Designing a nanobody against a Xanthomonas Imm1 family immunity protein

How does a binder grip a surface where oily and charged groups lie side by side? Covering nonpolar side chains is usually rewarding, but stripping water from a polar neighbor costs energy unless a new partner takes its place. This site, formed mostly by strands of an Imm1 family immunity protein from Xanthomonas, poses that problem. All structures and binding effects described here are computed, and none is measured.

The target sequence is: MQGNMIKAIEEVRQGAFAKSFDFDVESLDQCLDAVRRMNGGDRTLISFSVDGLSIMVGGGDGQYVVTMESDELIVNVVNSSASGDEFVEITVGGQACEYPDIYVVGLDQVEAALRHRIFNEEGQDVEYEVIPK

The starting nanobody is: QVQLQESGGGLVQAGGSLRLSCAASGTTRIPPKMGWYRQAPGKERELVAGIAVFGARNYADSVKSRFTISRDNAKNTVYLQMNSLKPEDTAVYYCAAATSAYGDYDYWGQGTQVTVSS

The two are predicted to dock like this:
């Protein structure tokens, strides 16, 4: 029975090359297994797609950015403990960018966001910033 | 369709500064990504700087610490502050915008000439 499949795309870099691996996931644990493979180096980008919602997780090794996009909204997960005055360099998809520190989150916040947004389950509170498209 | 209008180009002496502006119109929505590219004669167009709607930004290695990209979401405008200009910065500078956070740049301005003399 195929209803609302969660499609995942994981990028792995090997020197100058990037390879993408497409696969289906059915549970939060499978999503988190993929996120845990991220290391801030050659594994810095995974996206999940379901029902017109796209979620990008960038970074790895304890520092992540989470951006969600639908037809109407673009949304970032917010780290409310951050000062708001600094930038953090995060590599995403082989490209290093300066990210405002208020958008750099830990793995527990990634888990909470995925649980809430994909699986519609209660968990740790997550803060978001929303911009209409 | 999104339309992009660059301004602020011109002739400047090496070591000088310029500030480029690019206003986006023709849309009620803020582009998720905007950026600046440049093309010198005989060279391929290259990324100079990019900025996302949430403020993540990146720069070409050749302009880091000298150029600063910023945006004003309320005005739908992106800026490039170019300091310590060198003759090799001479190029046509193009504003670009994407309509998706995940996609390539979809819209391009007509370009503005920046010329840096010795």
């Amino acid at each position: 029975m195929q209803g609302n499949m969660i499609k995942a795309i994981e990028e792995v870099r090997q020197g100058a090359f990037a390879k993408s691996f497409d696969f289906d996931v059915e549970s939060l644990d499978q999503c988190l297994d993929a996120v845990r493979r991220m290391n801030g180096g050659d594994r810095t980008l995974i996206s999940f797609s379901v029902d017109g919602l796209s979620i990008m997780v960038g970074g790895g090794d304890g520092q992540y950015v989470v951006t969600m996009e639908s037809d109407e909204l673009i949304v970032n997960v917010v780290n409310s403990s951050a000062s708001g005055d600094e930038f953090v360099e995060i590599t995403v998809g082989g490209q290093a960018c300066e990210y405002p520190d208020i958008y750099v989150v830990g793995l527990d916040q990634v888990e909470a966001a995925l649980r809430h947004r994909i699986f519609n389950e209660e968990g740790q509170d997550v803060e978001y910033e929303v911009i209409p498209k | 369709q999104v339309q992009l209008q660059e301004s602020g180009g011109g002739l400047v002496q090496a070591g000088g500064s310029l500030r480029l502006s690019c206003a986006a119109s023709g849309t009620t929505r803020i582009p998720p990504k905007m950026g600046w590219y440049r093309q010198a004669p005989g060279k391929e167009r290259e990324l100079v700087a990019g900025i996302a709607v949430f403020g993540a930004r990146n720069y070409a290695d050749s302009v880091k610490s000298r150029f600063t990209i910023s945006r004003d979401n309320a005005k739908n405008t992106v800026y490039l502050q170019m300091n310590s200009l060198k003759p090799e910065d001479t190029a046509v500078y193009y504003c670009a915008a994407a309509t998706s956070a995940y996609g390539d740049y979809d819209y391009w301005g007509q370009g503005t000439q920046v010329t840096v003399s010795s």

Numbering runs sequentially along each chain and follows no antibody scheme. Each round changes the binder, beginning from the best design so far.

What happens when V53W and F54N enter CDR2 together? Predicted affinity decreases sharply. Originally, binder Val53 rests against target Ile74 and Ile131, while binder Phe54 lies among target Ile74, Val75, Asn76, Tyr103, Glu129 and Ile131. With one side chain enlarged and its neighbor made small and polar, the nanobody cannot be placed reliably. This round alone cannot divide the blame.

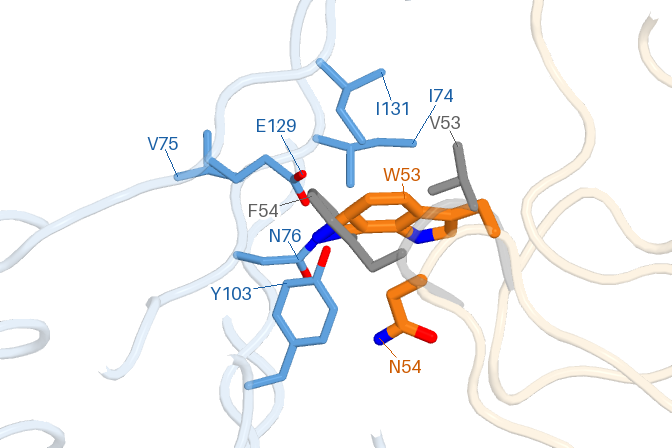
V53W and F54N are shown with old side chains in gray, new ones in orange and target residues, including Ile74, Tyr103 and Ile131, in blue. These views use one predicted model apiece and draw its polar contacts as dashes; the text counts only contacts that most of the models share.

What about reversing a charge in CDR1 with R29D? Predicted affinity is essentially unchanged, and the starting design stays. Binder Arg29 lies against target Lys133 and hydrogen-bonds to its backbone, whereas aspartate only grazes it, and binder Val53 loses touch with target Ile131. Offering lysine an opposite charge produces no salt bridge here.

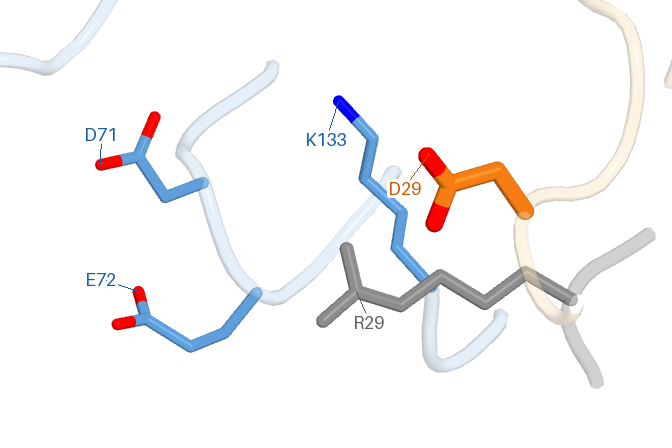
R29D is shown beside target Asp71, Glu72 and Lys133.

Suppose an arginine and a tyrosine trade places, through R57Y and Y102R? The variant is predicted to bind worse. Binder Arg57 had leaned on target Phe87 and held target Glu98 by both a salt bridge and a backbone-to-backbone hydrogen bond. Binder Tyr102, in CDR3, had touched target Met56 and bonded to the backbone of target Thr67. Now the nanobody sits differently, its Tyr57 just brushing target Ile131 and its Arg102 finding no lasting partner.

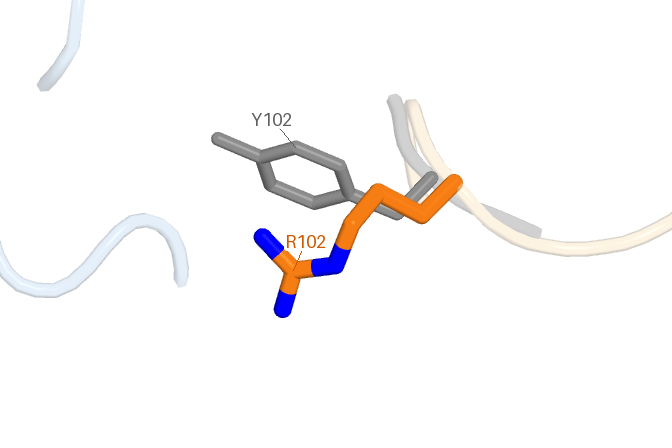
Y102R is shown with the old binder laid onto the new pose.

How do A56S in CDR2 and S100G in CDR3 fare? The calculation disfavors them. Binder position 56 still meets target Tyr99, and binder position 100 still skims target Glu69, but binder Val53 parts from target Ile74. An added hydroxyl or a more flexible backbone may shift the loops, though the two effects cannot be separated.

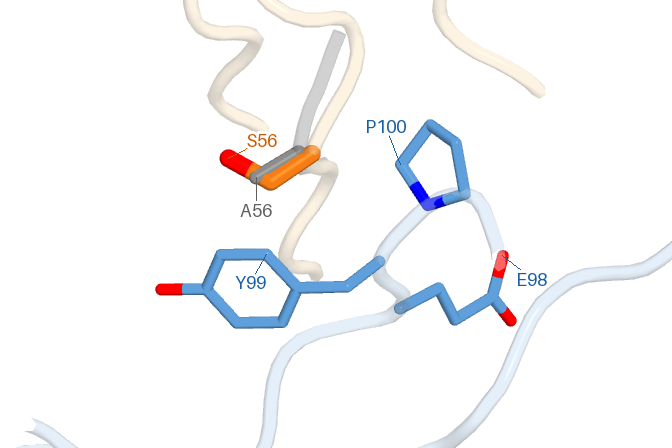
A56S appears with target Glu98, Tyr99 and Pro100.

And if A56K is paired with Y102S? Predicted binding is far worse, and no dependable arrangement of the complex emerges. A long, charged lysine replaces the methyl group that met target Tyr99, while serine removes the ring that met target Met56. Crowding at the first spot or lost packing at the second could be responsible.

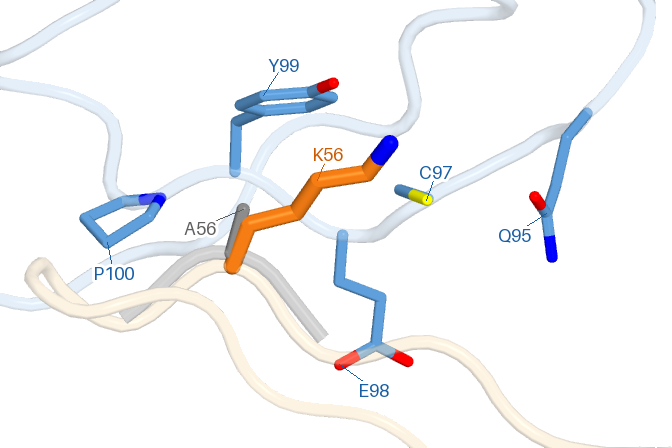
A56K is laid onto the earlier design's pose, near target Cys97, Glu98 and Tyr99.

What does F54L do by itself? It is strongly disfavored by the calculation. Leucine replaces the flat ring near target Asn76 and Tyr103 with a branched aliphatic group, and the binder's placement becomes uncertain. Apparently, being hydrophobic is not enough to suit this position.

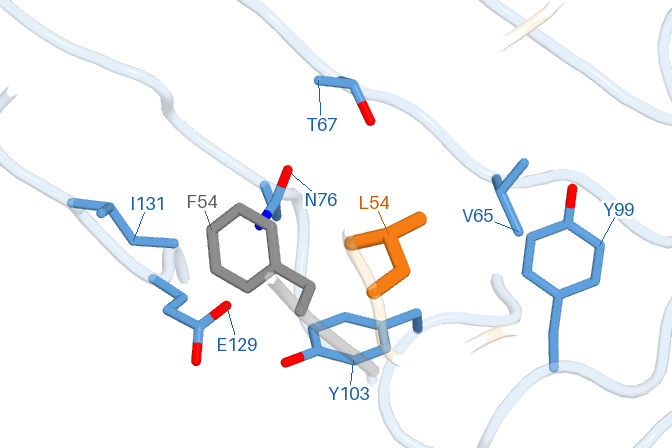
F54L is drawn among target residues including Asn76, Tyr103, Glu129 and Ile131.

How does the neighboring position respond to V53F? Predicted affinity falls steeply. The binder's compact valine fits against target Ile74 and Ile131, but with phenylalanine there is no trustworthy pose to inspect. Together with the earlier tryptophan variant, this suggests too little room for a large ring.

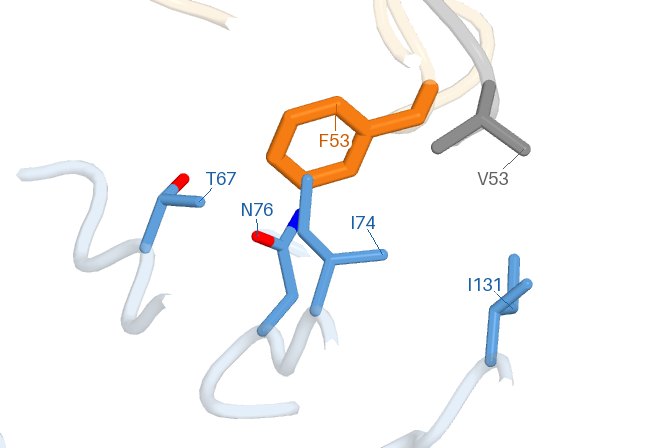
V53F is overlaid on the earlier design's pose, with target Thr67, Ile74, Asn76 and Ile131.

What follows from R57G and Y59N, both in CDR2? The pair is predicted to bind much worse, with no convincing placement. Glycine removes the side chain that reached target Phe87 and Glu98, and may loosen the backbone bonded to Glu98. Binder Tyr59 had only grazed that glutamate, so losing arginine is the likelier cause, although it is not tested alone.

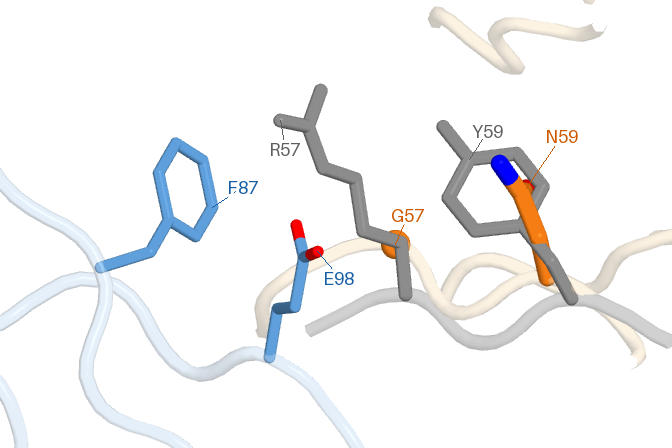
R57G and Y59N are laid onto the earlier design's pose beside target Phe87 and Glu98.

What if F54L comes with Y102F? Predicted affinity again decreases greatly. The binder gives up the ring beside target Tyr103 and the hydroxyl that can bond to target Thr67, and its position is unresolved. Since F54L alone does similar damage, this round says little about Y102F.

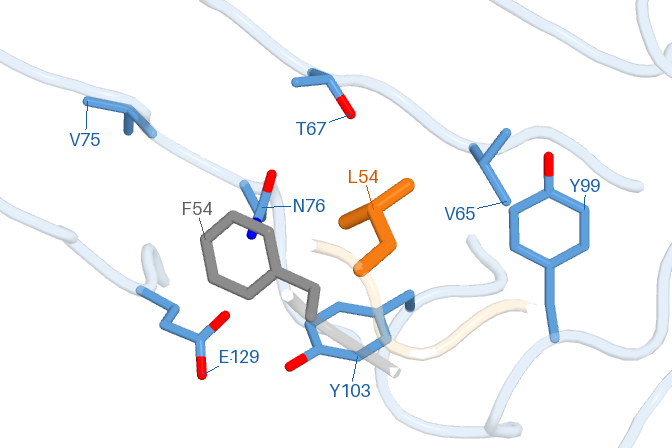
F54L is shown with target residues including Val75, Asn76, Tyr99 and Tyr103.

Where does F54N lead on its own? Predicted affinity increases, and this becomes the best design so far. The phenylalanine's broad contacts shrink to asparagine resting on target Tyr103, and binder Arg29 comes near the like charge of target Lys133. Those contacts do not explain the gain. Perhaps a small amide suits the polar groups of target Asn76 and Glu129 better than phenylalanine or leucine does. The result also points to V53W as the trouble in the first round.

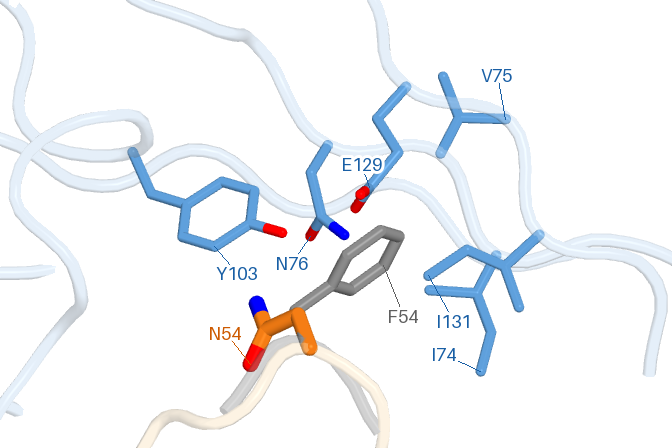
F54N appears among target Ile74, Val75, Asn76, Tyr103, Glu129 and Ile131.

With binder Asn54 in place, what does R29D do? This time the design is predicted to bind far worse. Binder Arg29 now hydrogen-bonds to the backbone of target Asp71 and lies along target Lys133, while aspartate keeps only the lysine contact. That bond, which an aspartate side chain cannot donate, plausibly outweighs the repulsion between positive charges. A change that is neutral in one design can be costly in another.

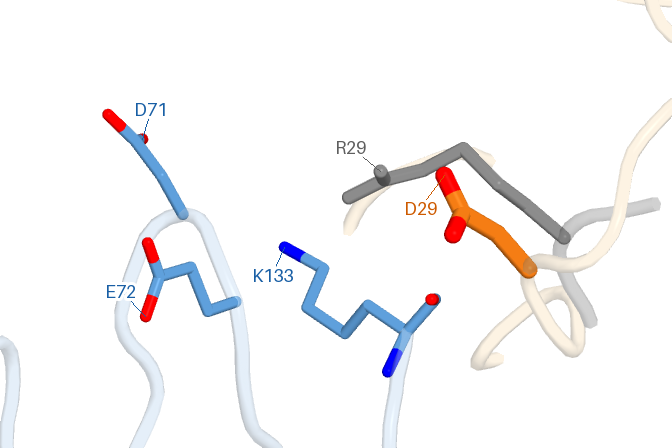
R29D is drawn with target Asp71, Glu72 and Lys133.

How does CDR2 take A56G together with R57H? The calculation heavily disfavors the combination. Binder His57 keeps the contact with target Phe87 and the backbone bond to target Glu98, but the salt bridge is gone. Binder Gly56 only skims target Tyr99 and its neighbors, and binder Val53 leaves target Ile131. A new salt bridge from binder Arg29 to target Glu69, and contact between binder Asn54 and target Tyr99, do not compensate. The missing charge, the missing methyl or both may matter.

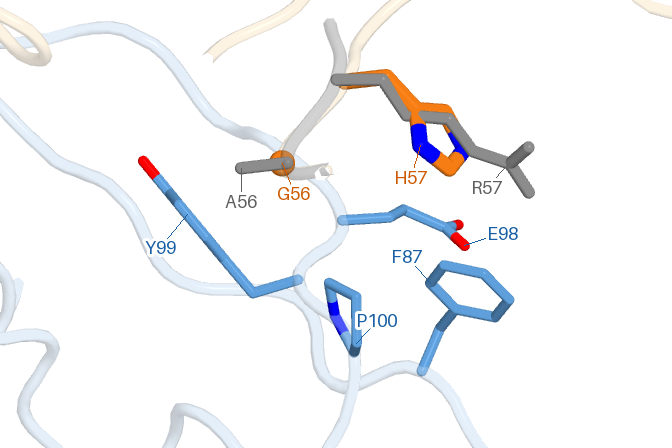
A56G and R57H are shown against target Phe87, Glu98, Tyr99 and Pro100.

What comes of P31F in CDR1 with A101Q in CDR3? The variant is predicted to bind better, and both changes are carried forward. Binder position 31 has no persistent target partner before or after, and binder position 101 keeps its backbone hydrogen bond to target Glu69. The contacts leave the gain unexplained, and neither change can claim it alone.

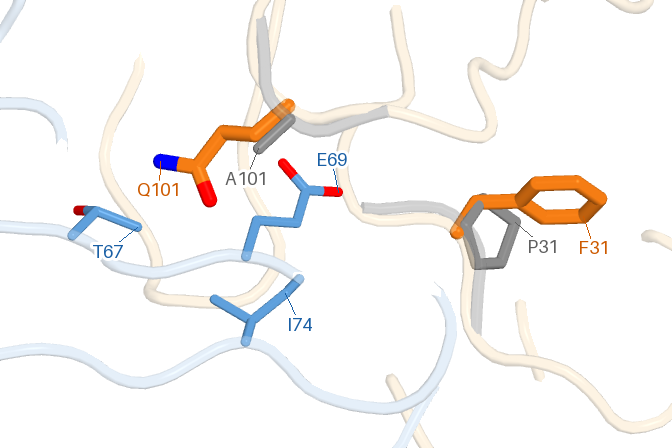
P31F and A101Q are shown with target Thr67, Glu69 and Ile74.

How about T99L, in CDR3? Predicted affinity holds about level, so threonine stays. Either residue hydrogen-bonds to target Lys133 through the binder's backbone, which probably explains why exchanging a polar side chain for an oily one matters so little.

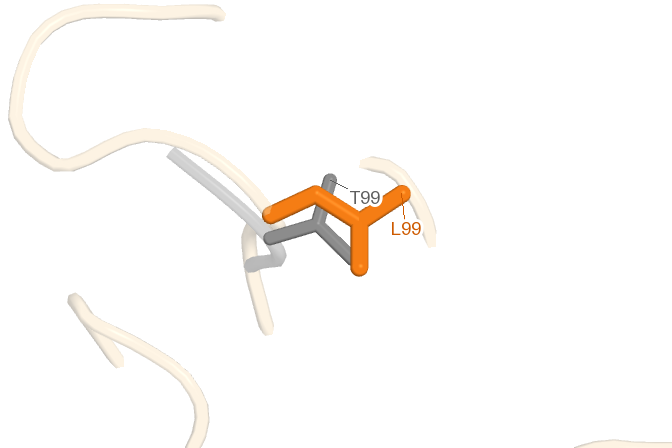
The binder's T99L change is seen close up.

What is the effect of Y59H in CDR2? The calculation has no clear preference, and tyrosine is retained. Binder Tyr59 makes only glancing contact with target Glu98, and histidine makes none that lasts. This position seems peripheral to the interface.

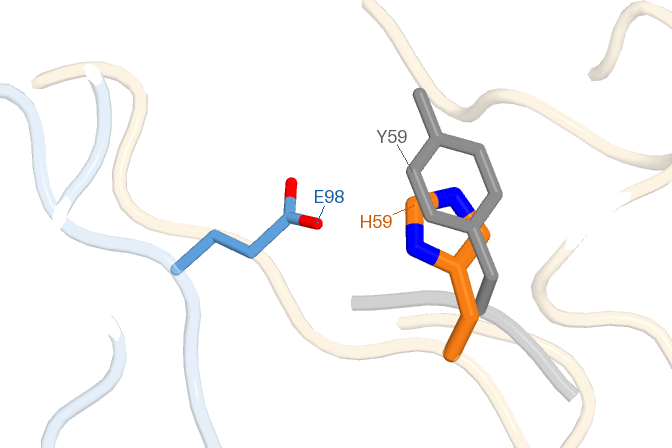
Y59H appears beside target Glu98.

What happens when Y102F is made alone? It is favored by the calculation and joins the best design so far. By this stage binder Tyr102 touches target Met56 but lacks its original bond to target Thr67. Without the hydroxyl, the ring settles against target Ser54, Met56 and Glu69. Binder Ser100 also gains a hydrogen bond to target Glu69, and binder Asn54 closes against target Asn76. A reasonable inference is that an unpartnered hydroxyl was keeping the ring from seating fully.

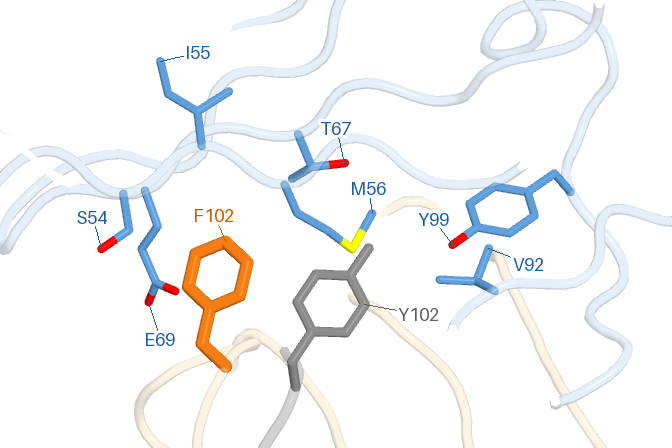
Y102F is drawn among target residues including Ser54, Met56, Thr67 and Glu69.

In this setting, how does the reversal N54F fare? Predicted affinity drops sharply. Binder Asn54 had been hydrogen-bonding to target Asn76 and nestling against it and target Tyr103. Phenylalanine recovers its wide footprint, including target Ile74 and Ile131, but cannot make that bond, and binder Pro32 loses contact with target Lys133. A matched polar partner seems to be worth more here than covering extra surface.

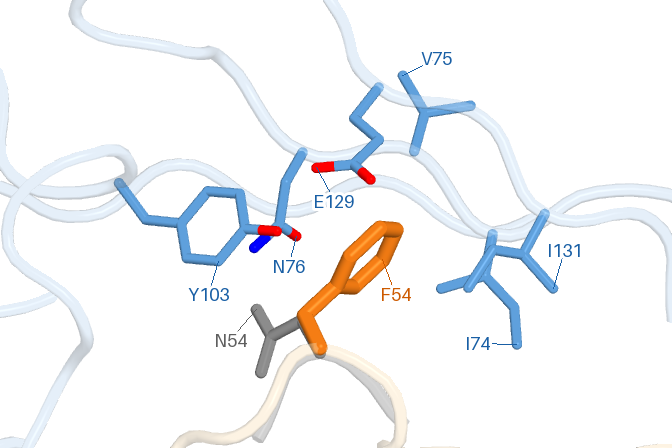
N54F is shown among target Ile74, Val75, Asn76, Tyr103, Glu129 and Ile131.

And what of I30A in CDR1, combined with F102Y? The pair is predicted to bind worse and is set aside. Binder Ile30 lightly touches target Ile131, Pro132 and Lys133, while alanine brushes only the lysine. Binder Tyr102 retains just target Met56, and binder Asn54 loses its hold on target Asn76, though binder Arg29 gains a bond to the backbone of target Lys133. This largely mirrors the Y102F round, implicating the hydroxyl, but the share due to I30A is unknown.

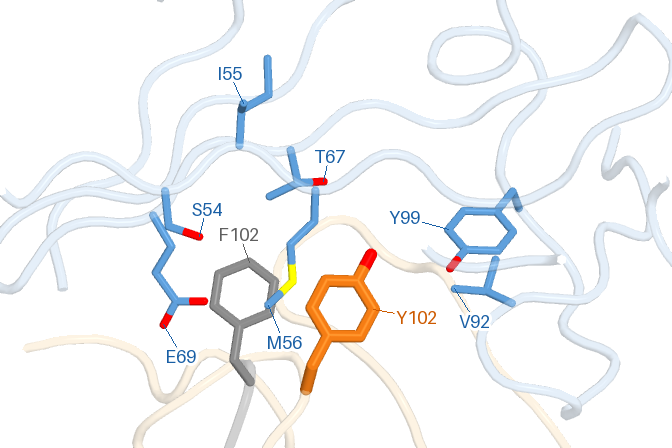
F102Y appears with target residues including Ser54, Met56, Thr67 and Glu69.

The best design overall carries P31F, F54N, A101Q and Y102F. It is predicted to bind far better than the starting nanobody, and its interface is modelled with confidence.

Its sequence is: QVQLQESGGGLVQAGGSLRLSCAASGTTRIFPKMGWYRQAPGKERELVAGIAVNGARNYADSVKSRFTISRDNAKNTVYLQMNSLKPEDTAVYYCAAATSQFGDYDYWGQGTQVTVSS

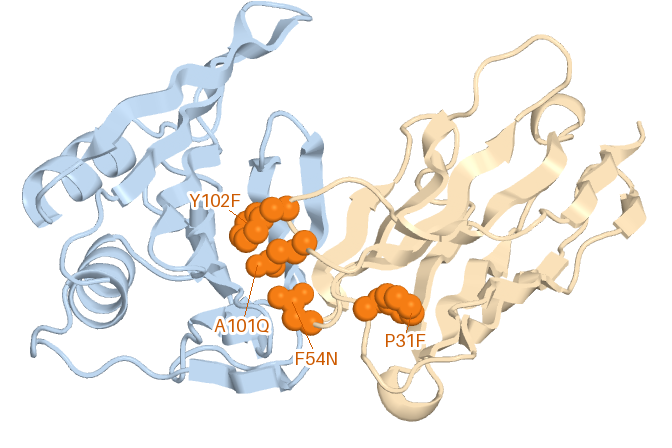
The whole final complex is shown with the target in pale blue, the binder in pale orange and the side chains that differ from the start as orange spheres.

So what does this target want from a binder? In CDR2, the predictions favor a compact hydrophobic valine at 53 against target Ile74 and Ile131, and a small amide at 54 that bonds to target Asn76 and rests on target Tyr103. They also favor keeping alanine at 56 against target Tyr99, and arginine at 57 to lie on target Phe87 and pair with target Glu98, although these two positions are only changed alongside others.

In CDR3, they favor a ring without a hydroxyl at 102, against target Ser54, Met56 and Glu69, with binder Ser100 and the backbone of binder Gln101 bonding to that glutamate. In CDR1, they favor arginine at 29 reaching the backbone of target Asp71. Binder Phe31 and Gln101 are supported only as a pair, while binder positions 59 and 99 each tolerate the single change tried.

The predictions argue against large rings at binder position 53, leucine or phenylalanine at 54, aspartate at 29 once Asn54 is present, and giving up the arginine at 57. Across this mixed surface, they favor side chains matched to the local size and polarity over those that simply touch more of the target.